Q: The target is a bacterial L,D-TPase catalytic domain-containing protein.

Its sequence: MRWLLLVLSMSLAALAQASTTPTLGSKPIDKVMVVKSERKLLLMNRGDILKSYRISLGKQPVGPKLREGDMRTPEGFYWIDWRKTSDKFNLALHISYPNARDAAKAREKGVSAGGMIMIHGTPLDEEYPEWYFHSLDWTEGCIAMKNSDMQEIWSLVKDGTLIEIRP

The starting minibinder: MTFEEMLKKVFRKAKDNPEDLQNEDVRFNLFELAYPEYLKETGREDERLDDDEIIELYEEHEDEIKEYVKELLAE

Predicted starting complex, target first:
């Protein structure tokens, strides 16, 4: 009898989640904007900022990513094109770096452009508290945020959303 | 479906941010997104272009893409 109630509640929760479209105050998110100099990620609708989050960048936070291993966070226009979960960071949204132009520029220099640039949370198996990570630019080029914020944008941002990354 | 139809579908993703559609980097990024999606939807993934070929194809059609952006923003 308790198992039947658990199955029923799971079905109702799954159905409710499948029927909802993520919005923030009845407005969908149509663009993500990252302002690297301000360490902010903005959720946008039609040019309006709906919400702002604190982020961390790559260890070399100034300038666009030009090659694998440069510790820089990309600049320019990309897509949030797919997503995954991971044991290390819990939730991650993929950014479509490198594009064909990034790859061609790197190839001209005889180097790899790199890849797998994500928006993700902070380490889940931590030797340090979460605030320590939020005070630093600690990634190899990804955009990191605290886990509660990552969970919120995961629910609000759809795959296929445009992302602009400004200096 | 045609590539033009796929391109229009993809470009509509930025329709609500019209100043972005005037940005050349945005138009290139949208074009690059549309081509592999077109191949996937039509079962022609063996016709994939490399990075240099995608760049060349975009440059050959850049004026047509600008005209489409004008049409899209006039809707």
């Amino acid at each position: 009898m308790r198992w039947l109630l658990l199955v029923l509640s799971m079905s109702l929760a799954a159905l409710a989640q499948a029927s909802t479209t993520p919005t923030l105050g009845s407005k969908p998110i149509d663009k993500v904007m990252v302002v690297k100099s301000e360490r902010k990620l903005l959720l946008m609708n039609r040019g309006d900022i709906l919400k702002s989050y604190r982020i961390s960048l790559g260890k070399q936070p100034v300038g666009p990513k030009l090659r694998e291993g440069d510790m820089r966070t990309p600049e320019g226009f990309y897509w949030i094109d797919w997503r995954k979960t991971s044991d290390k960071f819990n939730l991650a949204l993929h950014i479509s770096y490198p594009n064909a132009r990034d790859a061609a520029k790197a190839r001209e220099k005889g180097v790899s452009a790199g890849g797998m640039i994500m928006i993700h949370g902070t380490p889940l198996d931590e030797e340090y508290p979460e605030w320590y990570f939020h005070s630093l630019d600690w990634t190899e080029g990804c955009i990191a945020m605290k886990n509660s914020d990552m969970q919120e944008i995961w629910s609000l941002v759809k795959d296929g959303t445009l992302i602009e990354i400004r200096p | 479906m045609t590539f033009e139809e796929m391109l229009k579908k993809v470009f509509r993703k930025a329709k609500d941010n019209p100043e972005d559609l005037q940005n050349e980097d945005v138009r290139f990024n949208l074009f690059e997104l549309a081509y592999p999606e077109y191949l996937k939807e039509t079962g022609r993934e063996d016709e994939r272009l490399d990075d240099d070929e995608i760049i060349e194809l975009y440059e050959e059609h850049e004026d047509e893409i600008k005209e489409y952006v004008k049409e899209l923003l006039a809707e």

A: The structures and binding changes here are all computed predictions, not measurements.

Q: What happens with E to R at position 24 of the binder?

A: Predicted affinity falls sharply. The binder's E24, in helix 3, forms a salt bridge with the target's R101, and with arginine there the binder cannot be placed reliably. Replacing an attraction with two facing positive charges is the likely cause.

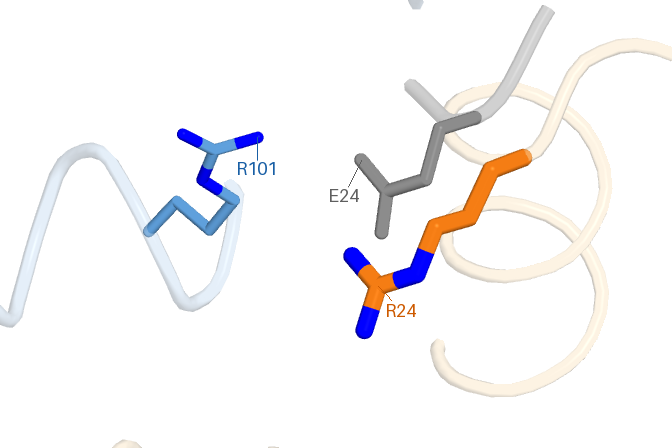
E to R at position 24 beside target R101, with the old side chain gray, the new one orange and target residues blue. These views use one predicted model apiece and draw its polar contacts as dashes; the discussion ignores those that don't recur across predictions.

Q: What about I to A at position 55?

A: This mutant is predicted to bind far worse. I55, in helix 4, rests against the target's A100 and R101, whereas the mutant yields no dependable complex. Alanine is probably too short to fill that space.

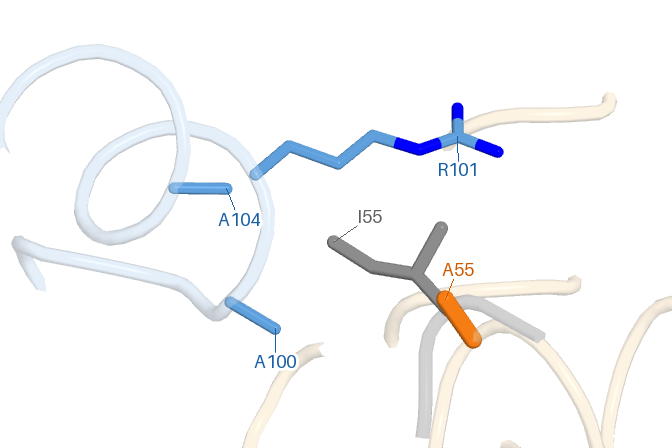
I to A at position 55, with target A100, R101 and A104.

Q: And E to D at position 24?

A: The edit is predicted to be harmless, with no real gain. The binder shifts, and aspartate keeps the salt bridge to the target's R101. Charge seems to matter more here than length. The starting design remains the incumbent.

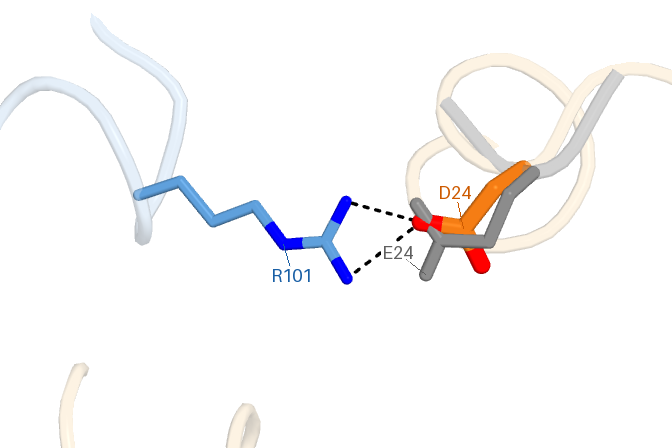
E to D at position 24, with target R101.

Q: How does N to T at position 29 fare?

A: It is predicted to strengthen binding, and this mutant becomes the incumbent. Like asparagine, threonine hydrogen-bonds from helix 3 to the backbone of the target's F77, but it also nestles against F77, Y78 and W79. The binder repositions, and its D25 meets F77 too. Threonine's methyl group plausibly suits this aromatic strand, while its hydroxyl preserves the polar link.

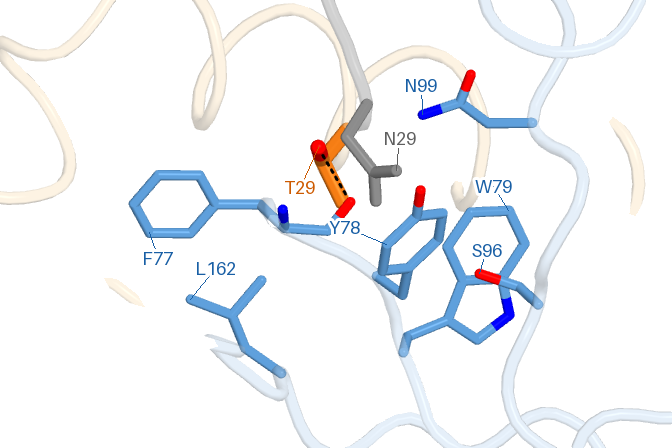
N to T at position 29, with target residues including F77, Y78 and W79.

Q: What does F to D at position 28 do?

A: The predicted effect is strongly negative. The incumbent's F28, in helix 3, lies against the target's R101, while the mutant has no trustworthy bound arrangement. Although aspartate could pair with arginine, a broad ring covering that side chain appears more valuable.

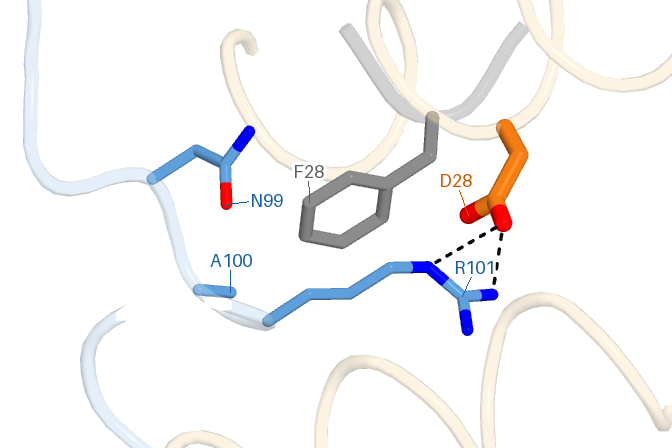
F to D at position 28, with target N99, A100 and R101.

Q: And Y to G at position 58?

A: It is predicted to weaken binding greatly. Y58, in helix 4, only grazes the target's R101, and glycine makes no lasting contact. The binder's E24 loses its salt bridge to R101, though its D20 gains contact with the target's K31. Tyrosine may brace the binder's fold, which flexible glycine would loosen.

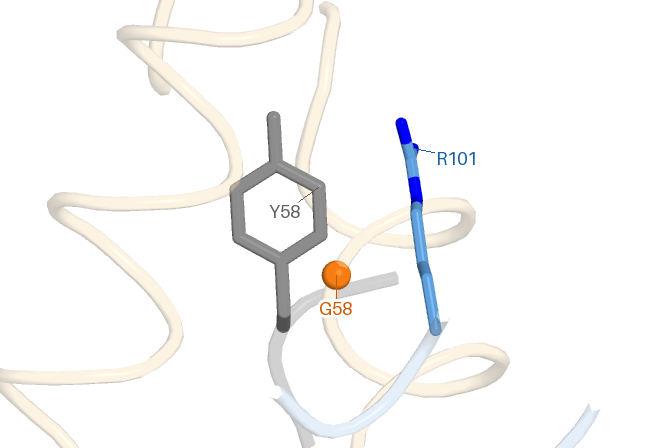
Y to G at position 58, with target R101.

Q: What comes of D to E at position 63?

A: Predicted affinity is about the same, so the incumbent stays. Neither residue at this helix 4 site engages the target consistently, and the charge is conserved.

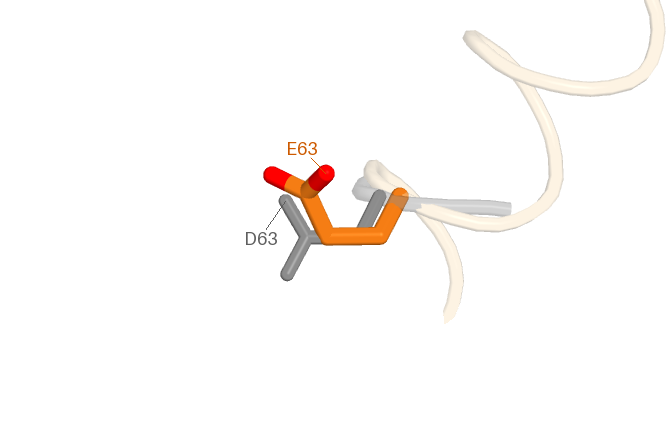
D to E at position 63, with no target residue near enough to draw.

Q: How about N to I at position 17?

A: This edit is predicted to be harmful. N17, in a loop, hydrogen-bonds to the target's D30. Isoleucine instead leans on the target's D30 and L162, and the binder shifts. The nonpolar contact probably fails to compensate for depriving a carboxylate of its partner.

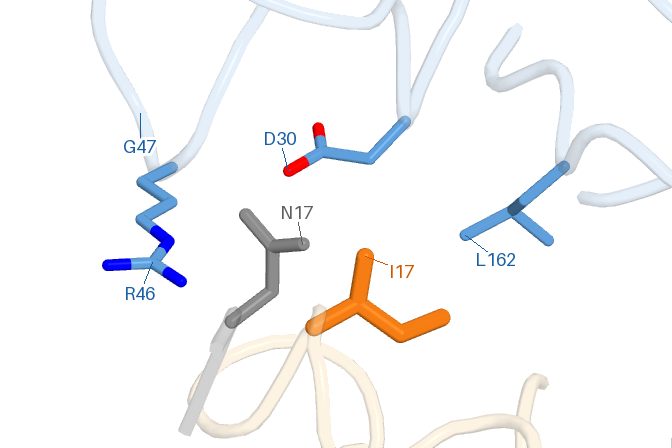
N to I at position 17, with target D30, R46, G47 and L162.

Q: And D to R at position 16?

A: The predicted effect is roughly neutral, and the edit is not kept. In that same loop, D16 forms a salt bridge with the target's R46 but sits near its negative D30. Arginine touches both, now putting like charge beside R46. As the binder moves, its N17 gains a hydrogen bond to the target's G47 backbone. The gains and losses may cancel.

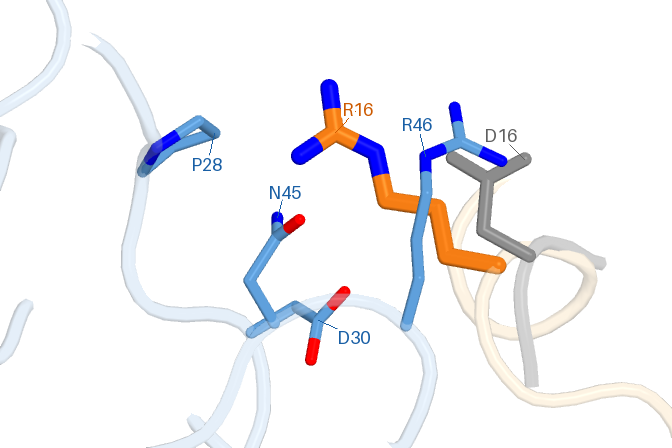
D to R at position 16, with the old binder overlaid on the new pose, near target P28, D30, N45 and R46.

Q: What happens with L to Q at position 33?

A: Predicted affinity rises, and Q33 joins T29 in the incumbent. Leucine at this helix 3 site lies against the target's W79. Glutamine keeps that contact and adds a hydrogen bond to the backbone of the target's G160. Its methylenes seem to serve the ring while its amide reaches a partner leucine cannot use.

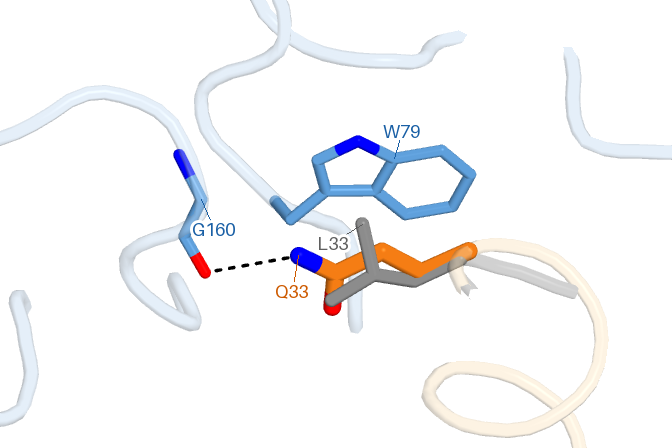
L to Q at position 33, with target W79 and G160.

Q: What about I to R at position 55?

A: The mutant is predicted to bind worse. Arginine retains isoleucine's contacts with the target's A100 and R101 and reaches A104, while the binder's F28 gains contact with A100. However, the new charge lies near the target's R107, and repulsion probably outweighs the extra packing.

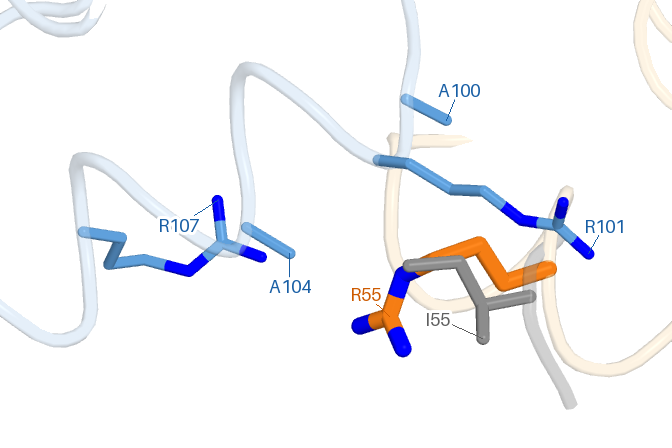
I to R at position 55, with target A100, R101, A104 and R107.

Q: How does A to Q at position 14 fare?

A: Predicted affinity hardly moves, and the incumbent stands. Alanine, in helix 1, has no persistent target contact, whereas glutamine reaches the target's L162. The binder shifts, and its D16 no longer sits close to the target's like-charged D30. These contacts do not explain the lack of benefit.

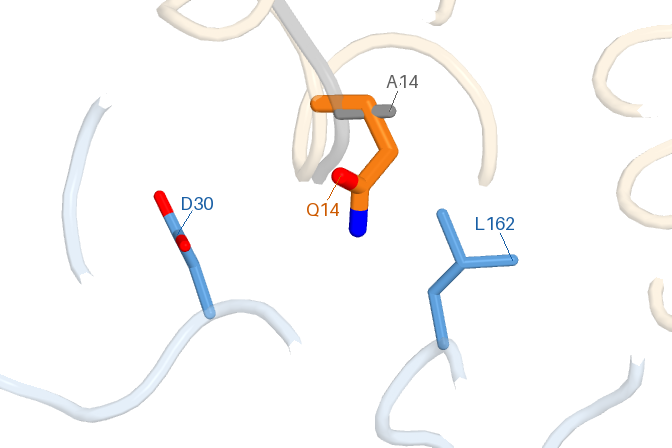
A to Q at position 14, with target D30 and L162.

Q: And E to M at position 32?

A: It is predicted to be harmless, but is not carried forward. E32, in helix 3, touches the target's W79, N99 and A100 and hydrogen-bonds to the A100 backbone. Methionine keeps only the packing against W79 and A100. In the shifted complex, the binder's F28 meets N99, while its D51 and I54 part from the target's A103 and A100, respectively. The hydrogen bond appears dispensable.

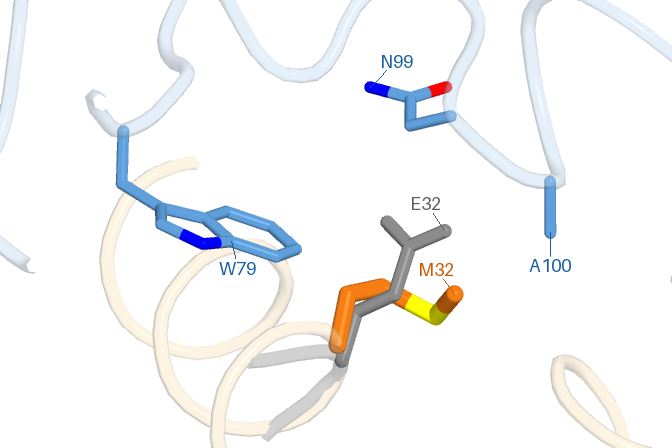
E to M at position 32, with target W79, N99 and A100.

Q: What does I to F at position 54 do?

A: The mutant is predicted to bind about as well as the incumbent, which stays. I54, in helix 4, sits against the target's A100, which phenylalanine merely brushes. The binder's E32 also loses its packing there, suggesting that these particular contacts contribute little.

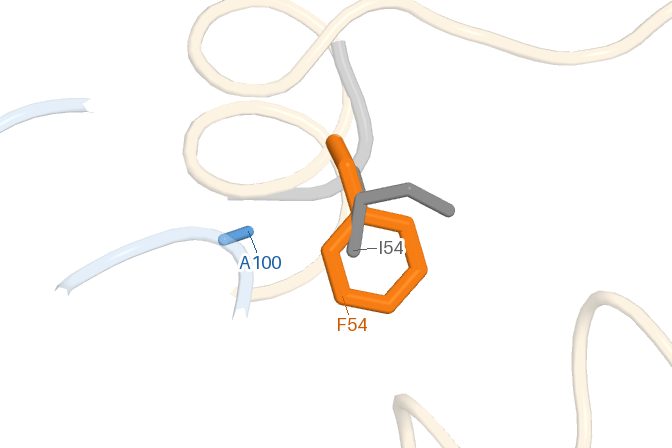
I to F at position 54, with target A100.

Q: How about F to W at position 28?

A: The predicted effect is neutral, so F28 remains. Tryptophan keeps the contact with the target's R101 and adds A100. The binder's E32 and D51 lose packing against the target's A100 and A103, respectively, and its D16 is no longer near the target's D30. Either aromatic ring seems able to cover R101.

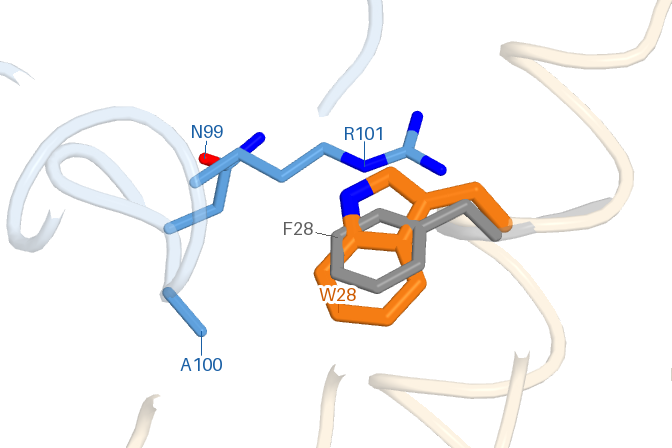
F to W at position 28, with target N99, A100 and R101.

Q: What comes of P to V at position 36?

A: It is predicted to be helpful, and this mutant becomes the incumbent. Proline, in helix 3, has no stable contact with the target, while valine reaches the target's W79 as the binder resettles. Nonpolar packing on that ring is a plausible reason, and removing proline may also relax the helix.

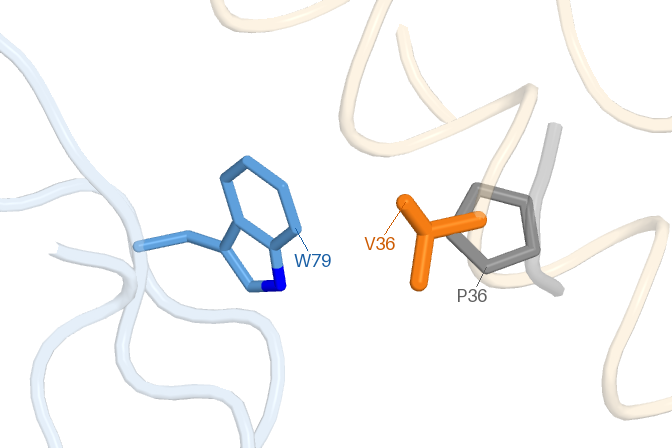
P to V at position 36, with target W79.

Q: And E to P at position 32?

A: Predicted affinity falls. Glutamate's contacts with the target's N99 and A100 disappear, and proline only skims W79. The binder's N23, D25 and V36 lose their respective links to the target's F77, R101 and W79, although its T29 gains the target's L162. Since methionine is tolerated without the hydrogen bond, lost packing and a distorted helix 3 are the likelier causes.

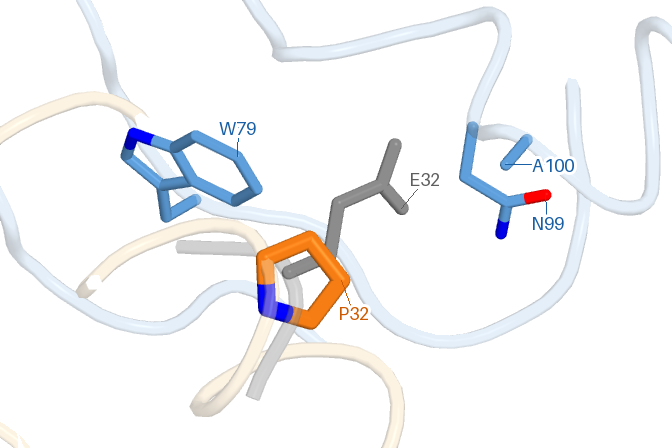
E to P at position 32, with target W79, N99 and A100.

Q: Which design is best overall?

A: The one combining N to T at position 29, L to Q at position 33 and P to V at position 36. It is predicted to bind far better than the start, with a confidently modelled interface.

Its sequence: MTFEEMLKKVFRKAKDNPEDLQNEDVRFTLFEQAYVEYLKETGREDERLDDDEIIELYEEHEDEIKEYVKELLAE

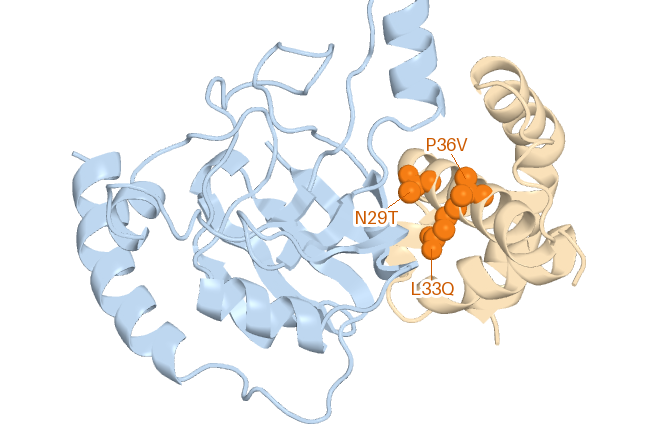
The final complex, with the target pale blue, the binder pale orange and the changed side chains as orange spheres.

Q: What does this target want from a binder?

A: The predictions favor a helix 3 that covers the target's strand from F77 to W79: threonine at 29 and glutamine at 33 to combine packing with hydrogen bonds to the target's backbone, and valine at 36 against W79. Position 32 accepts a long side chain, either glutamate or methionine.

Around the target's R101, they favor an acid at binder position 24, an aromatic ring at 28 and a sizeable nonpolar residue at 55, with tyrosine retained at 58. The binder's D20, D25, D51 and D52 also form modelled salt bridges, though no edit tests them, and position 17 seems to need a hydrogen-bonding partner for the target's D30.

They disfavor positive charge at 24 or 55, small replacements at 28, 55 or 58, isoleucine at 17 and proline at 32.